Nanobody variants against the RNA polymerase subunit Rpo6

The target is DNA-directed RNA polymerase subunit Rpo6 from the TACK group: MSEECKIELGPPHLTKFERAVIVGVRALQLSIGAPPLIDISKLPKRDALIIAREELRRGLLPITVKRRTQSGKEVLVPLDCLLKKEKEVFGEVPKLM

The starting nanobody, numbered sequentially along its chain: QVQLQESGGGLVQAGGSLRLSCTYSGQISSIFALGWFRQAPGKERETVATINRRTGYTQYADAVKGRFTISRDNAKDTVYLEMNSLKPEDTAVYYCASLLYGSINGAWTNWGQGTQVTVSS

The predicted pose of the binder on its target:
């Protein structure tokens, strides 16, 4: 298999809606005690949303994004693939600060 | 299911180099990241280095930064740990493990059997 990140369905980037849901859910998990995946000592604020956004930016979330065709077929798209394709098309997202 | 197997360990003098290999098989598409870990006698297992399988993003423990390099060859389903400037404190059993999509709290799984690295002074 020569291609590692072929996007099977939808745009080759994370949509605004998908991003908001991912960040919101992760921030909620952090707020109720989930351990951060990053060293938070160097973040500008130790706020759950800031932590979740940075975890997403670094591609550390081991999740898939569900997308649906018009016919109702579901496809699981690896989040890190979407982020990789997004970077290839639009460039690297600036760091917080 | 995913299976991992380490190789390349051995005895080396301080200042020397070794390259470890970790070959993975099975449901490769489920692998989010691969990692090298080590455990010295009487100590807890610690993370050495990790790499995202698809993107190549890497992370290193502070103790090995600048000396060790993790890399992957997706065509061979293999992850490497290039270890340079080895010190006696690097002596340990080195393990490879995987982090799968959907893992709860980022738990590493599918541990290999380990390969011994011994660094003599």
């Amino acid at each position: 298999m020569s291609e590692e990140c072929k996007i099977e369905l939808g745009p080759p980037h994370l949509t605004k809606f998908e991003r908001a849901v991912i960040v919101g859910v992760r921030a909620l998990q952090l707020s109720i005690g989930a351990p951060p995946l990053i060293d938070i000592s160097k973040l500008p604020k130790r706020d759950a949303l800031i932590i979740a956004r940075e975890e997403l930016r670094r591609g550390l979330l081991p999740i898939t994004v569900k997308r649906r065709t018009q016919s109702g077929k579901e496809v699981l798209v690896p989040l890190d693939c979407l982020l990789k394709k997004e970077k290839e098309v639009f460039g690297e997202v600036p760091k917080l600060m | 299911q995913v299976q991992l197997q380490e190789s390349g360990g051995g005895l080396v003098q301080a200042g020397g180099s070794l390259r470890l290999s970790c070959t993975y098989s099975g449901q490769i598409s489920s692998i989010f990241a691969l990692g090298w870990f080590r455990q010295a006698p009487g100590k807890e297992r610690e993370t050495v280095a990790t790499i995202n399988r698809r993107t190549g993003y890497t992370q290193y423990a502070d103790a090995v930064k600048g000396r060790f390099t993790i890399s992957r060859d997706n065509a061979k389903d293999t992850v490497y740990l290039e270890m340079n400037s080895l010190k006696p404190e690097d002596t340990a059993v080195y393990y490879c493990a995987s982090l799968l999509y959907g893992s709860i709290n980022g738990a590493w799984t599918n541990w290999g059997q380990g390969t011994q690295v011994t660094v003599s002074s």

All structures and binding effects described here are computed, and none has been measured.

Q: The binder's Thr109, in CDR3, makes no lasting contact with the target. What does T109V do?

A: Predicted binding is essentially unchanged, and the starting design remains the parent sequence. Val109 makes no lasting contact either. Exchanging a hydroxyl for a methyl group probably matters little this far from the target.

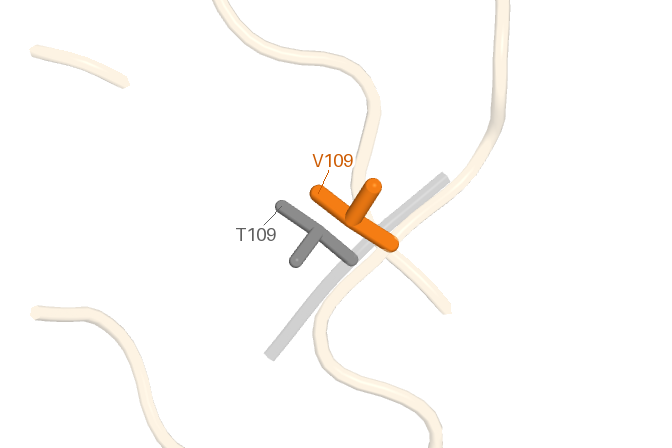
T109V is shown with no target residue near enough to draw; in the close-ups, old side chains are gray, new ones orange and target residues blue. These views use one predicted model apiece and draw its polar contacts as dashes; a bond that most other predictions lack is treated as absent in the text.

Q: Tyr101 in the binder's CDR3 lies against the target's Pro62, Ile63, Thr64, Pro78 and Asp80, and hydrogen-bonds to Asp80. How does Y101H fare?

A: It is predicted to weaken binding greatly and is discarded. The variant cannot be placed reliably on the target. Histidine is aromatic and can donate a hydrogen bond, but it is shorter and more polar than tyrosine, so it probably cannot both cover this patch and reach Asp80.

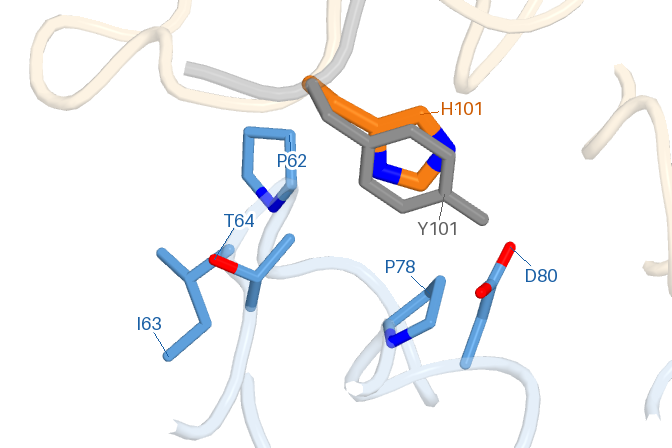
Y101H is shown with target residues Pro62, Ile63, Thr64, Pro78 and Asp80.

Q: The binder's Phe32, in CDR1, rests on Leu60, Leu61 and Pro62 of a target loop and also touches Asp80. What follows from F32D?

A: The variant comes out far behind in the prediction, so Phe32 stays. No dependable binding geometry emerges. A likely reason is that aspartate removes the ring from a largely hydrophobic patch while bringing a negative charge close to the target's Asp80.

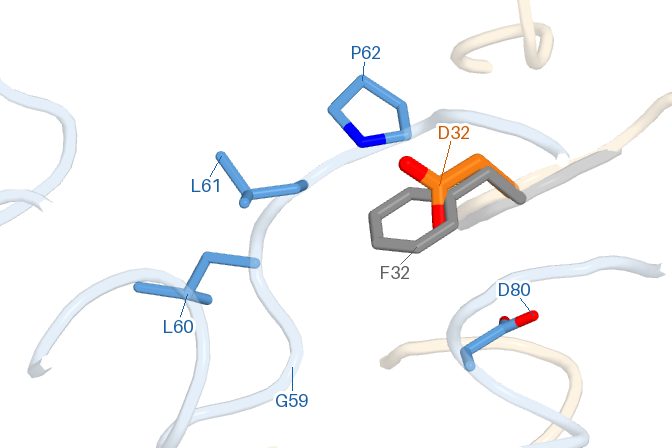
F32D, laid onto the parent's pose, is shown with target residues Leu60, Leu61, Pro62 and Asp80.

Q: The binder's Phe32 and Tyr101 both contact the target's Pro62 and Asp80. What happens when F32S and Y101P are made together?

A: The predicted effect is strongly negative, and neither replacement is kept. The position of the nanobody becomes uncertain. Serine offers little hydrophobic surface, while proline lacks tyrosine's hydroxyl and restricts the CDR3 backbone. Either change could be responsible, and this variant cannot separate them.

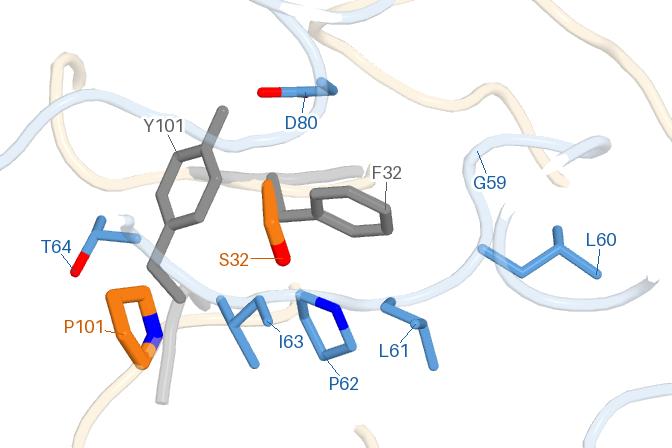
F32S and Y101P, laid onto the parent's pose, are shown with the target's Gly59 to Thr64 and Asp80.

Q: F32V puts a smaller hydrophobic side chain where the binder's phenylalanine meets the target's Leu60, Leu61, Pro62 and Asp80. What is the result?

A: It is expected to reduce affinity sharply and is set aside. Again there is no trustworthy model of the complex. Hydrophobic character alone appears insufficient, perhaps because short, branched valine cannot span the surface that a flat ring covers.

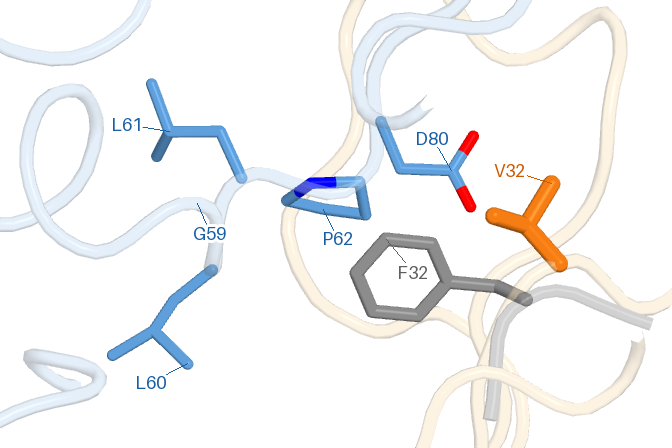
F32V is shown with target residues Gly59, Leu60, Leu61, Pro62 and Asp80.

Q: Gly102 in the binder's CDR3 forms a backbone-to-backbone hydrogen bond with the target's Pro62. What does G102L change?

A: The variant comes out behind in the prediction and is not adopted. Leu102 keeps the backbone bond and adds packing against the target's Ile63, but neighbouring Tyr101 loses touch with Thr64. Elsewhere, the binder's Tyr57 gains contact with the target's Arg58, and the binder's Lys65 approaches the similarly charged target Lys42. The bulky leucine may shift the interface at a cost that its own packing does not repay.

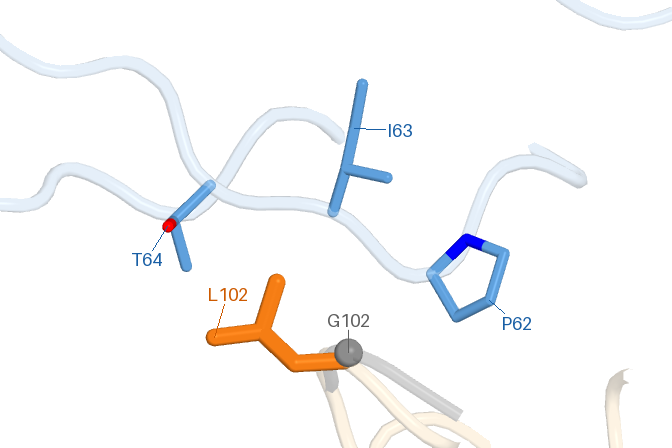
G102L is shown with target residues Pro62, Ile63 and Thr64.

Q: Thr55 in the binder's CDR2 only grazes the target's Asp80 and Lys84. How does T55D perform?

A: It is predicted to weaken binding, and the parent sequence stands. Asp55 holds no lasting contact, although the binder's Asn52 gains a hydrogen bond to the backbone of target Gly59. An aspartate might have paired with Lys84, but no such pair appears. Repulsion from the nearby Asp80 is a plausible explanation.

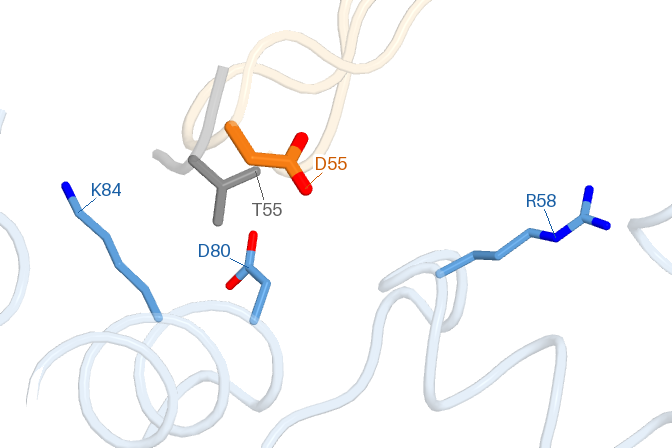
T55D is shown with target residues Arg58, Asp80 and Lys84.

Q: The binder's Arg53, also in CDR2, has no persistent contact with the target. What is the effect of R53S?

A: The predicted effect is negative, so Arg53 is retained. Ser53 has no persistent contact either, while the binder's Arg54 now touches target Asp80 and the binder's Asn74 touches target Met1. These contacts do not explain the loss. Arginine may support the shape of CDR2 or provide longer-range attraction to acidic target residues.

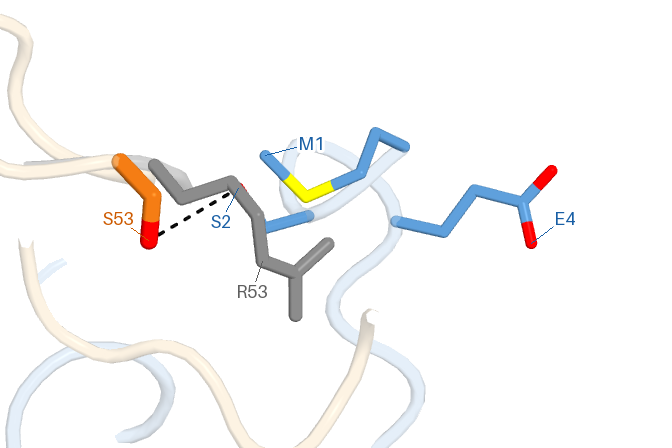
R53S is shown with target residues Met1, Ser2 and Glu4.

Q: F32L replaces the binder's ring on the target's Leu60 to Pro62 and Asp80, while R53Y replaces an arginine with no regular partner. How does the pair fare?

A: This variant falls far behind in the prediction and is dropped. It has no reliable docked arrangement. Leucine may fit the patch less well than a flat ring, and the loss of Arg53 may also matter, but their shares are unknown.

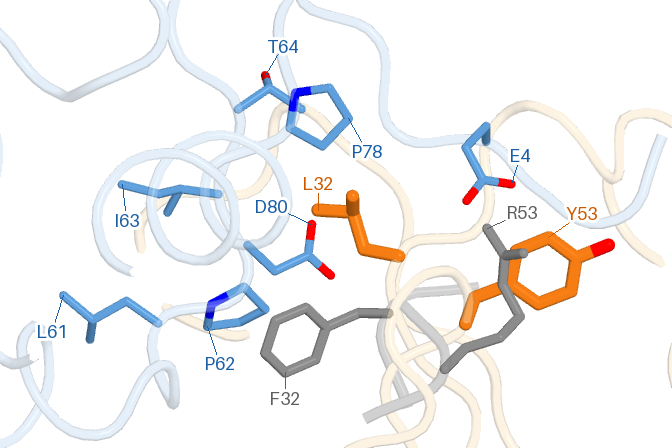
F32L and R53Y are shown with the target's Glu4, Leu61 to Thr64, Pro78 and Asp80.

Q: In the binder's CDR3, Leu100 brushes the target's Pro62, and Gly106 makes no stable contact. What do L100Y and G106F do together?

A: They are predicted to strengthen binding, and both enter the parent sequence. Tyr100 still only brushes Pro62, whereas Phe106 settles against the target's Arg26, Leu37 and Pro62. The binder's Tyr57 and Gln59 gain contact with target Arg58 and Leu60, respectively. On the other side of the balance, Tyr101 loses its packing on Pro62, and the binder's Asp62 nears the target's similarly charged Asp39.

An aromatic ring suits the nonpolar surfaces of leucine, proline and the arginine stem, so filling this patch is a plausible source of the gain. Neither replacement is tested alone, however, so the credit belongs to the pair.

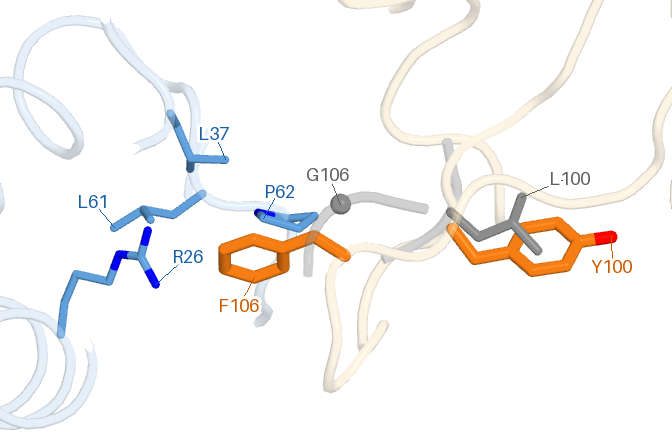
L100Y and G106F are shown with target residues Arg26, Leu37, Leu61 and Pro62.

Q: F32W enlarges the binder's ring on the target's Leu60 to Pro62 and Asp80, and G102L adds a side chain at the backbone bond to Pro62. What is the outcome?

A: The combination is expected to reduce affinity greatly and is not carried forward. No convincing binding position is found. Tryptophan may be too large for the site, but G102L was already unfavourable in the earlier parent sequence, so the loss cannot be assigned to F32W alone.

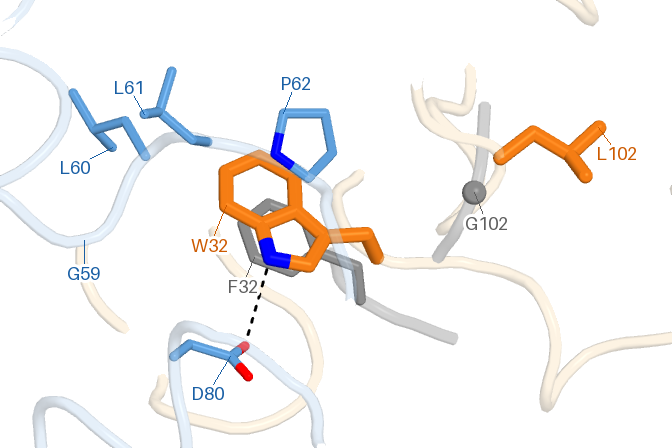
F32W and G102L are shown with the target's Gly59 to Pro62 and Asp80.

Q: Tyr57 in the binder's CDR2 now leans on the target's Arg58 and Leu60. What does Y57S do?

A: It comes out ahead in the prediction and joins the parent sequence. Ser57 makes no lasting contact, and the binder's Arg54 loses its packing against target Cys81, so the contacts do not account for the gain. Possibly a small residue here lets the rest of the nanobody sit more comfortably. A side chain that touches the target is not necessarily helping.

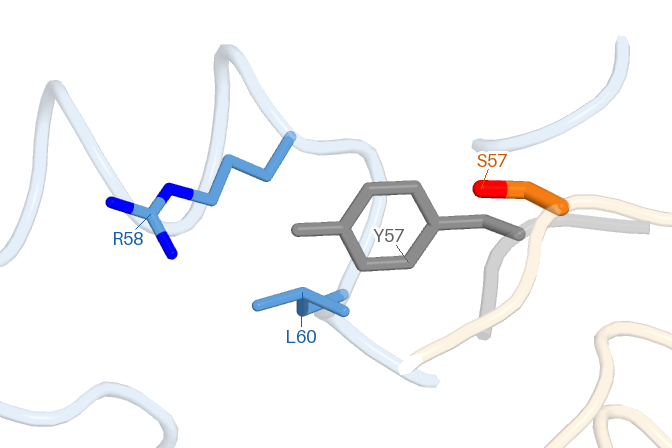
Y57S is shown with target residues Arg58 and Leu60.

Q: Leu99 in the binder's CDR3 rests against the target's Pro62. How does L99R compare?

A: The predicted effect is about neutral, and Leu99 stays. Arg99 also rests on Pro62, probably using its long aliphatic stem much as leucine uses its side chain. The binder's Thr55 gains packing on target Asp80 and Tyr101 regains Pro62, while Phe106 loses a contact with target Leu61. These shifts seem to balance out.

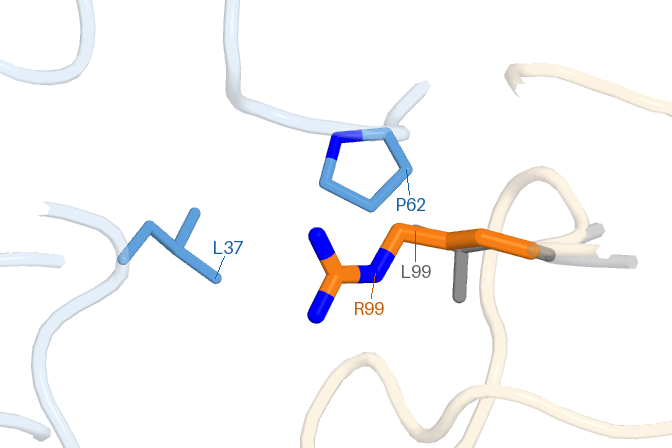
L99R is shown with target residues Leu37 and Pro62.

Q: F32M offers a long, flexible hydrophobic chain in place of the binder's ring on target Leu60, Leu61, Pro62 and Asp80. What happens?

A: It is predicted to weaken binding severely, and Phe32 is kept. The complex can no longer be modelled with confidence. Together with the aspartate and valine results, this suggests that the site needs the flat, rigid shape of phenylalanine as well as its hydrophobicity.

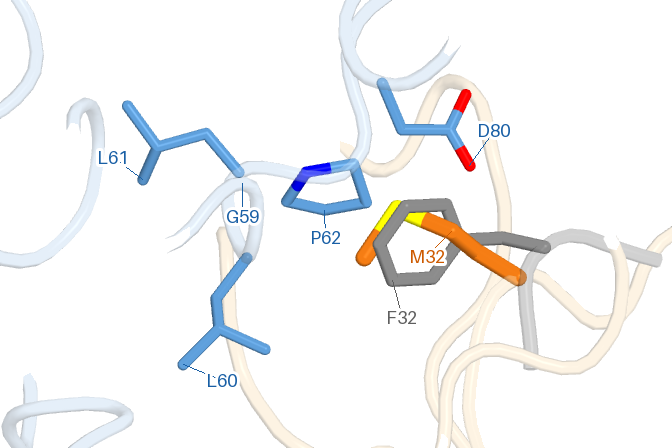
F32M is shown with target residues Gly59, Leu60, Leu61, Pro62 and Asp80.

Q: The binder's Gly102 still bonds through its backbone to the target's Pro62. What is the effect of G102N?

A: It is expected to enhance affinity, and Asn102 becomes part of the parent sequence. The backbone bond survives, and asparagine adds hydrogen bonds to both the backbone and the side chain of target Thr64, although the binder's Phe106 loses contact with target Leu61. An amide can both donate and accept hydrogen bonds, which suits this polar spot on a target strand. That probably explains why asparagine helps where the similarly sized leucine did not.

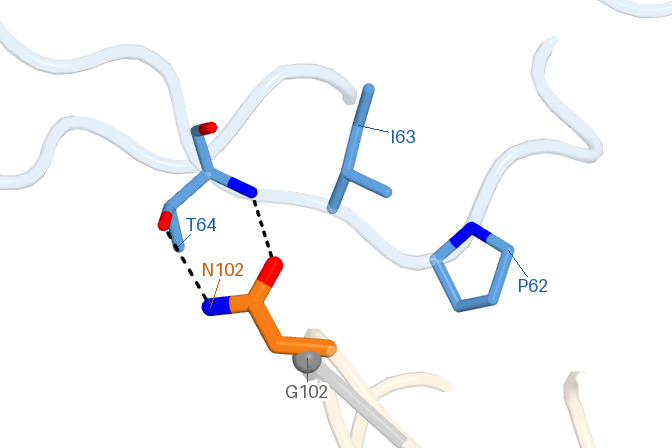
G102N is shown with target residues Pro62, Ile63 and Thr64.

Q: In this parent sequence, Tyr101 covers the target's Ile63, Thr64, Pro78 and Asp80 and hydrogen-bonds to Asp80. How does Y101H fare in this setting?

A: The predicted effect is strongly negative, so tyrosine remains. This time the complex can be modelled, but His101 merely skims target Pro62, and neighbouring Asn102 loses its bonds to Thr64. The binder's Arg54 picks up target Pro78 and a salt bridge with Asp80, and the binder's Gln59 moves from target Leu60 to Arg58, without making up the loss. Tyr101 appears both to grip the target and to hold its neighbour in position.

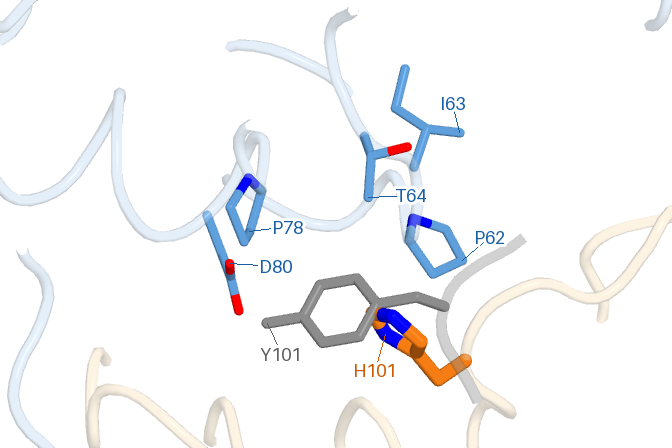
Y101H is shown with target residues Pro62, Ile63, Thr64, Pro78 and Asp80.

Q: The binder's Asn102 hydrogen-bonds to target Pro62 and Thr64, and its Phe106 lies on Arg26, Leu37, Pro62 and Ile63. What follows from N102T with F106Y?

A: The variant comes out far behind in the prediction, and both replacements are discarded. Thr102 keeps the backbone bond to Pro62 but makes none to Thr64, perhaps because its hydroxyl cannot reach as far as the amide. Tyr106 retains the phenylalanine's contacts and adds target Leu61. The missing hydrogen bonds are the most visible change, but a cost from placing tyrosine's hydroxyl in a hydrophobic patch cannot be excluded.

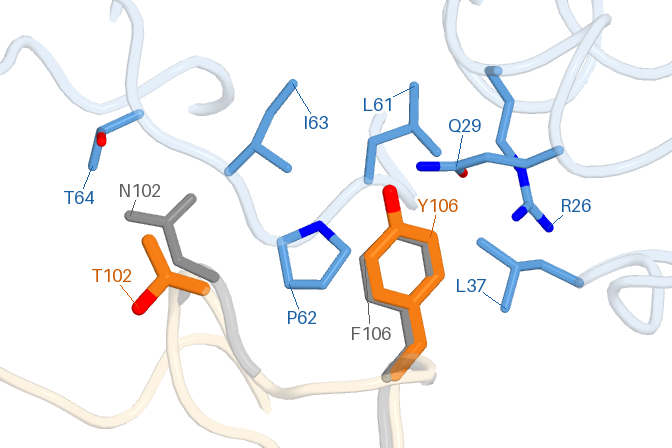
N102T and F106Y are shown with the target's Arg26, Gln29, Leu37 and Leu61 to Thr64.

Q: Y101A removes the binder's ring from target Ile63, Thr64, Pro78 and Asp80, while F106W enlarges the ring on Arg26, Leu37, Pro62 and Ile63. What is the result?

A: The pair is expected to reduce affinity steeply and is not kept. The nanobody has no well-defined position on the target. Losing tyrosine's packing and hydrogen bond would fit the histidine results, but tryptophan may also crowd its site, and the effects are not separated.

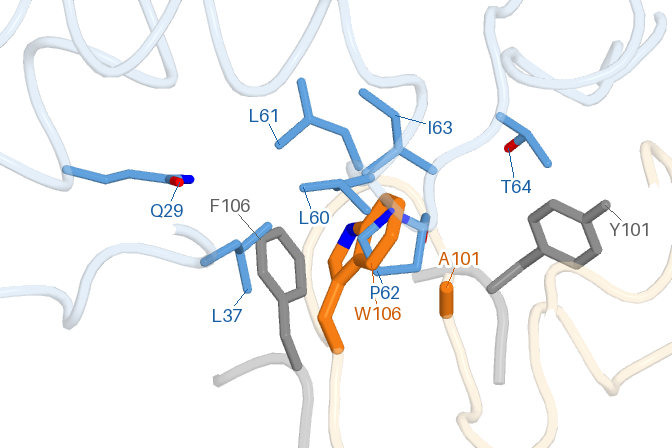
Y101A and F106W, laid onto the parent's pose, are shown with the target's Gln29, Leu37 and Leu60 to Thr64.

The best design overall carries Y57S, L100Y, G102N and G106F. It comes out far ahead of the starting nanobody in the prediction, and its interface is modelled with confidence.

Its sequence is: QVQLQESGGGLVQAGGSLRLSCTYSGQISSIFALGWFRQAPGKERETVATINRRTGSTQYADAVKGRFTISRDNAKDTVYLEMNSLKPEDTAVYYCASLYYNSINFAWTNWGQGTQVTVSS

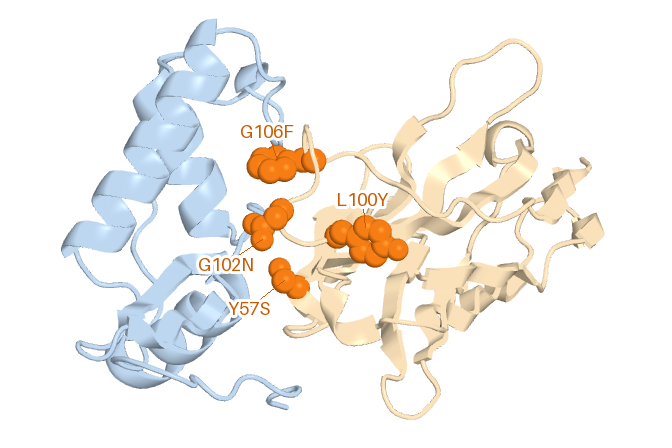
The final complex is shown with the target in pale blue, the binder in pale orange and the side chains that differ from the start as orange spheres.

The predictions favor a binder that surrounds the target's Leu60 to Thr64 stretch and reaches Asp80. They favor phenylalanine at binder position 32 for Leu60, Leu61 and Pro62, and tyrosine at 101 to cover Ile63, Thr64 and Pro78 and hydrogen-bond to Asp80, as the binder's Asn52 also does. At 102 they favor asparagine, which keeps the backbone bond to Pro62 and engages Thr64. Phenylalanine at 106, introduced together with Tyr100, extends the packing to the target's Arg26 and Leu37.

At the binder's periphery, serine is preferred to tyrosine at 57, while 99 tolerates arginine and 109 tolerates valine. The predictions argue against replacing Phe32 or Tyr101, putting leucine at 102, placing aspartate at 55 beside the target's Asp80, or trading Arg53 for serine, even though that arginine makes no lasting contact.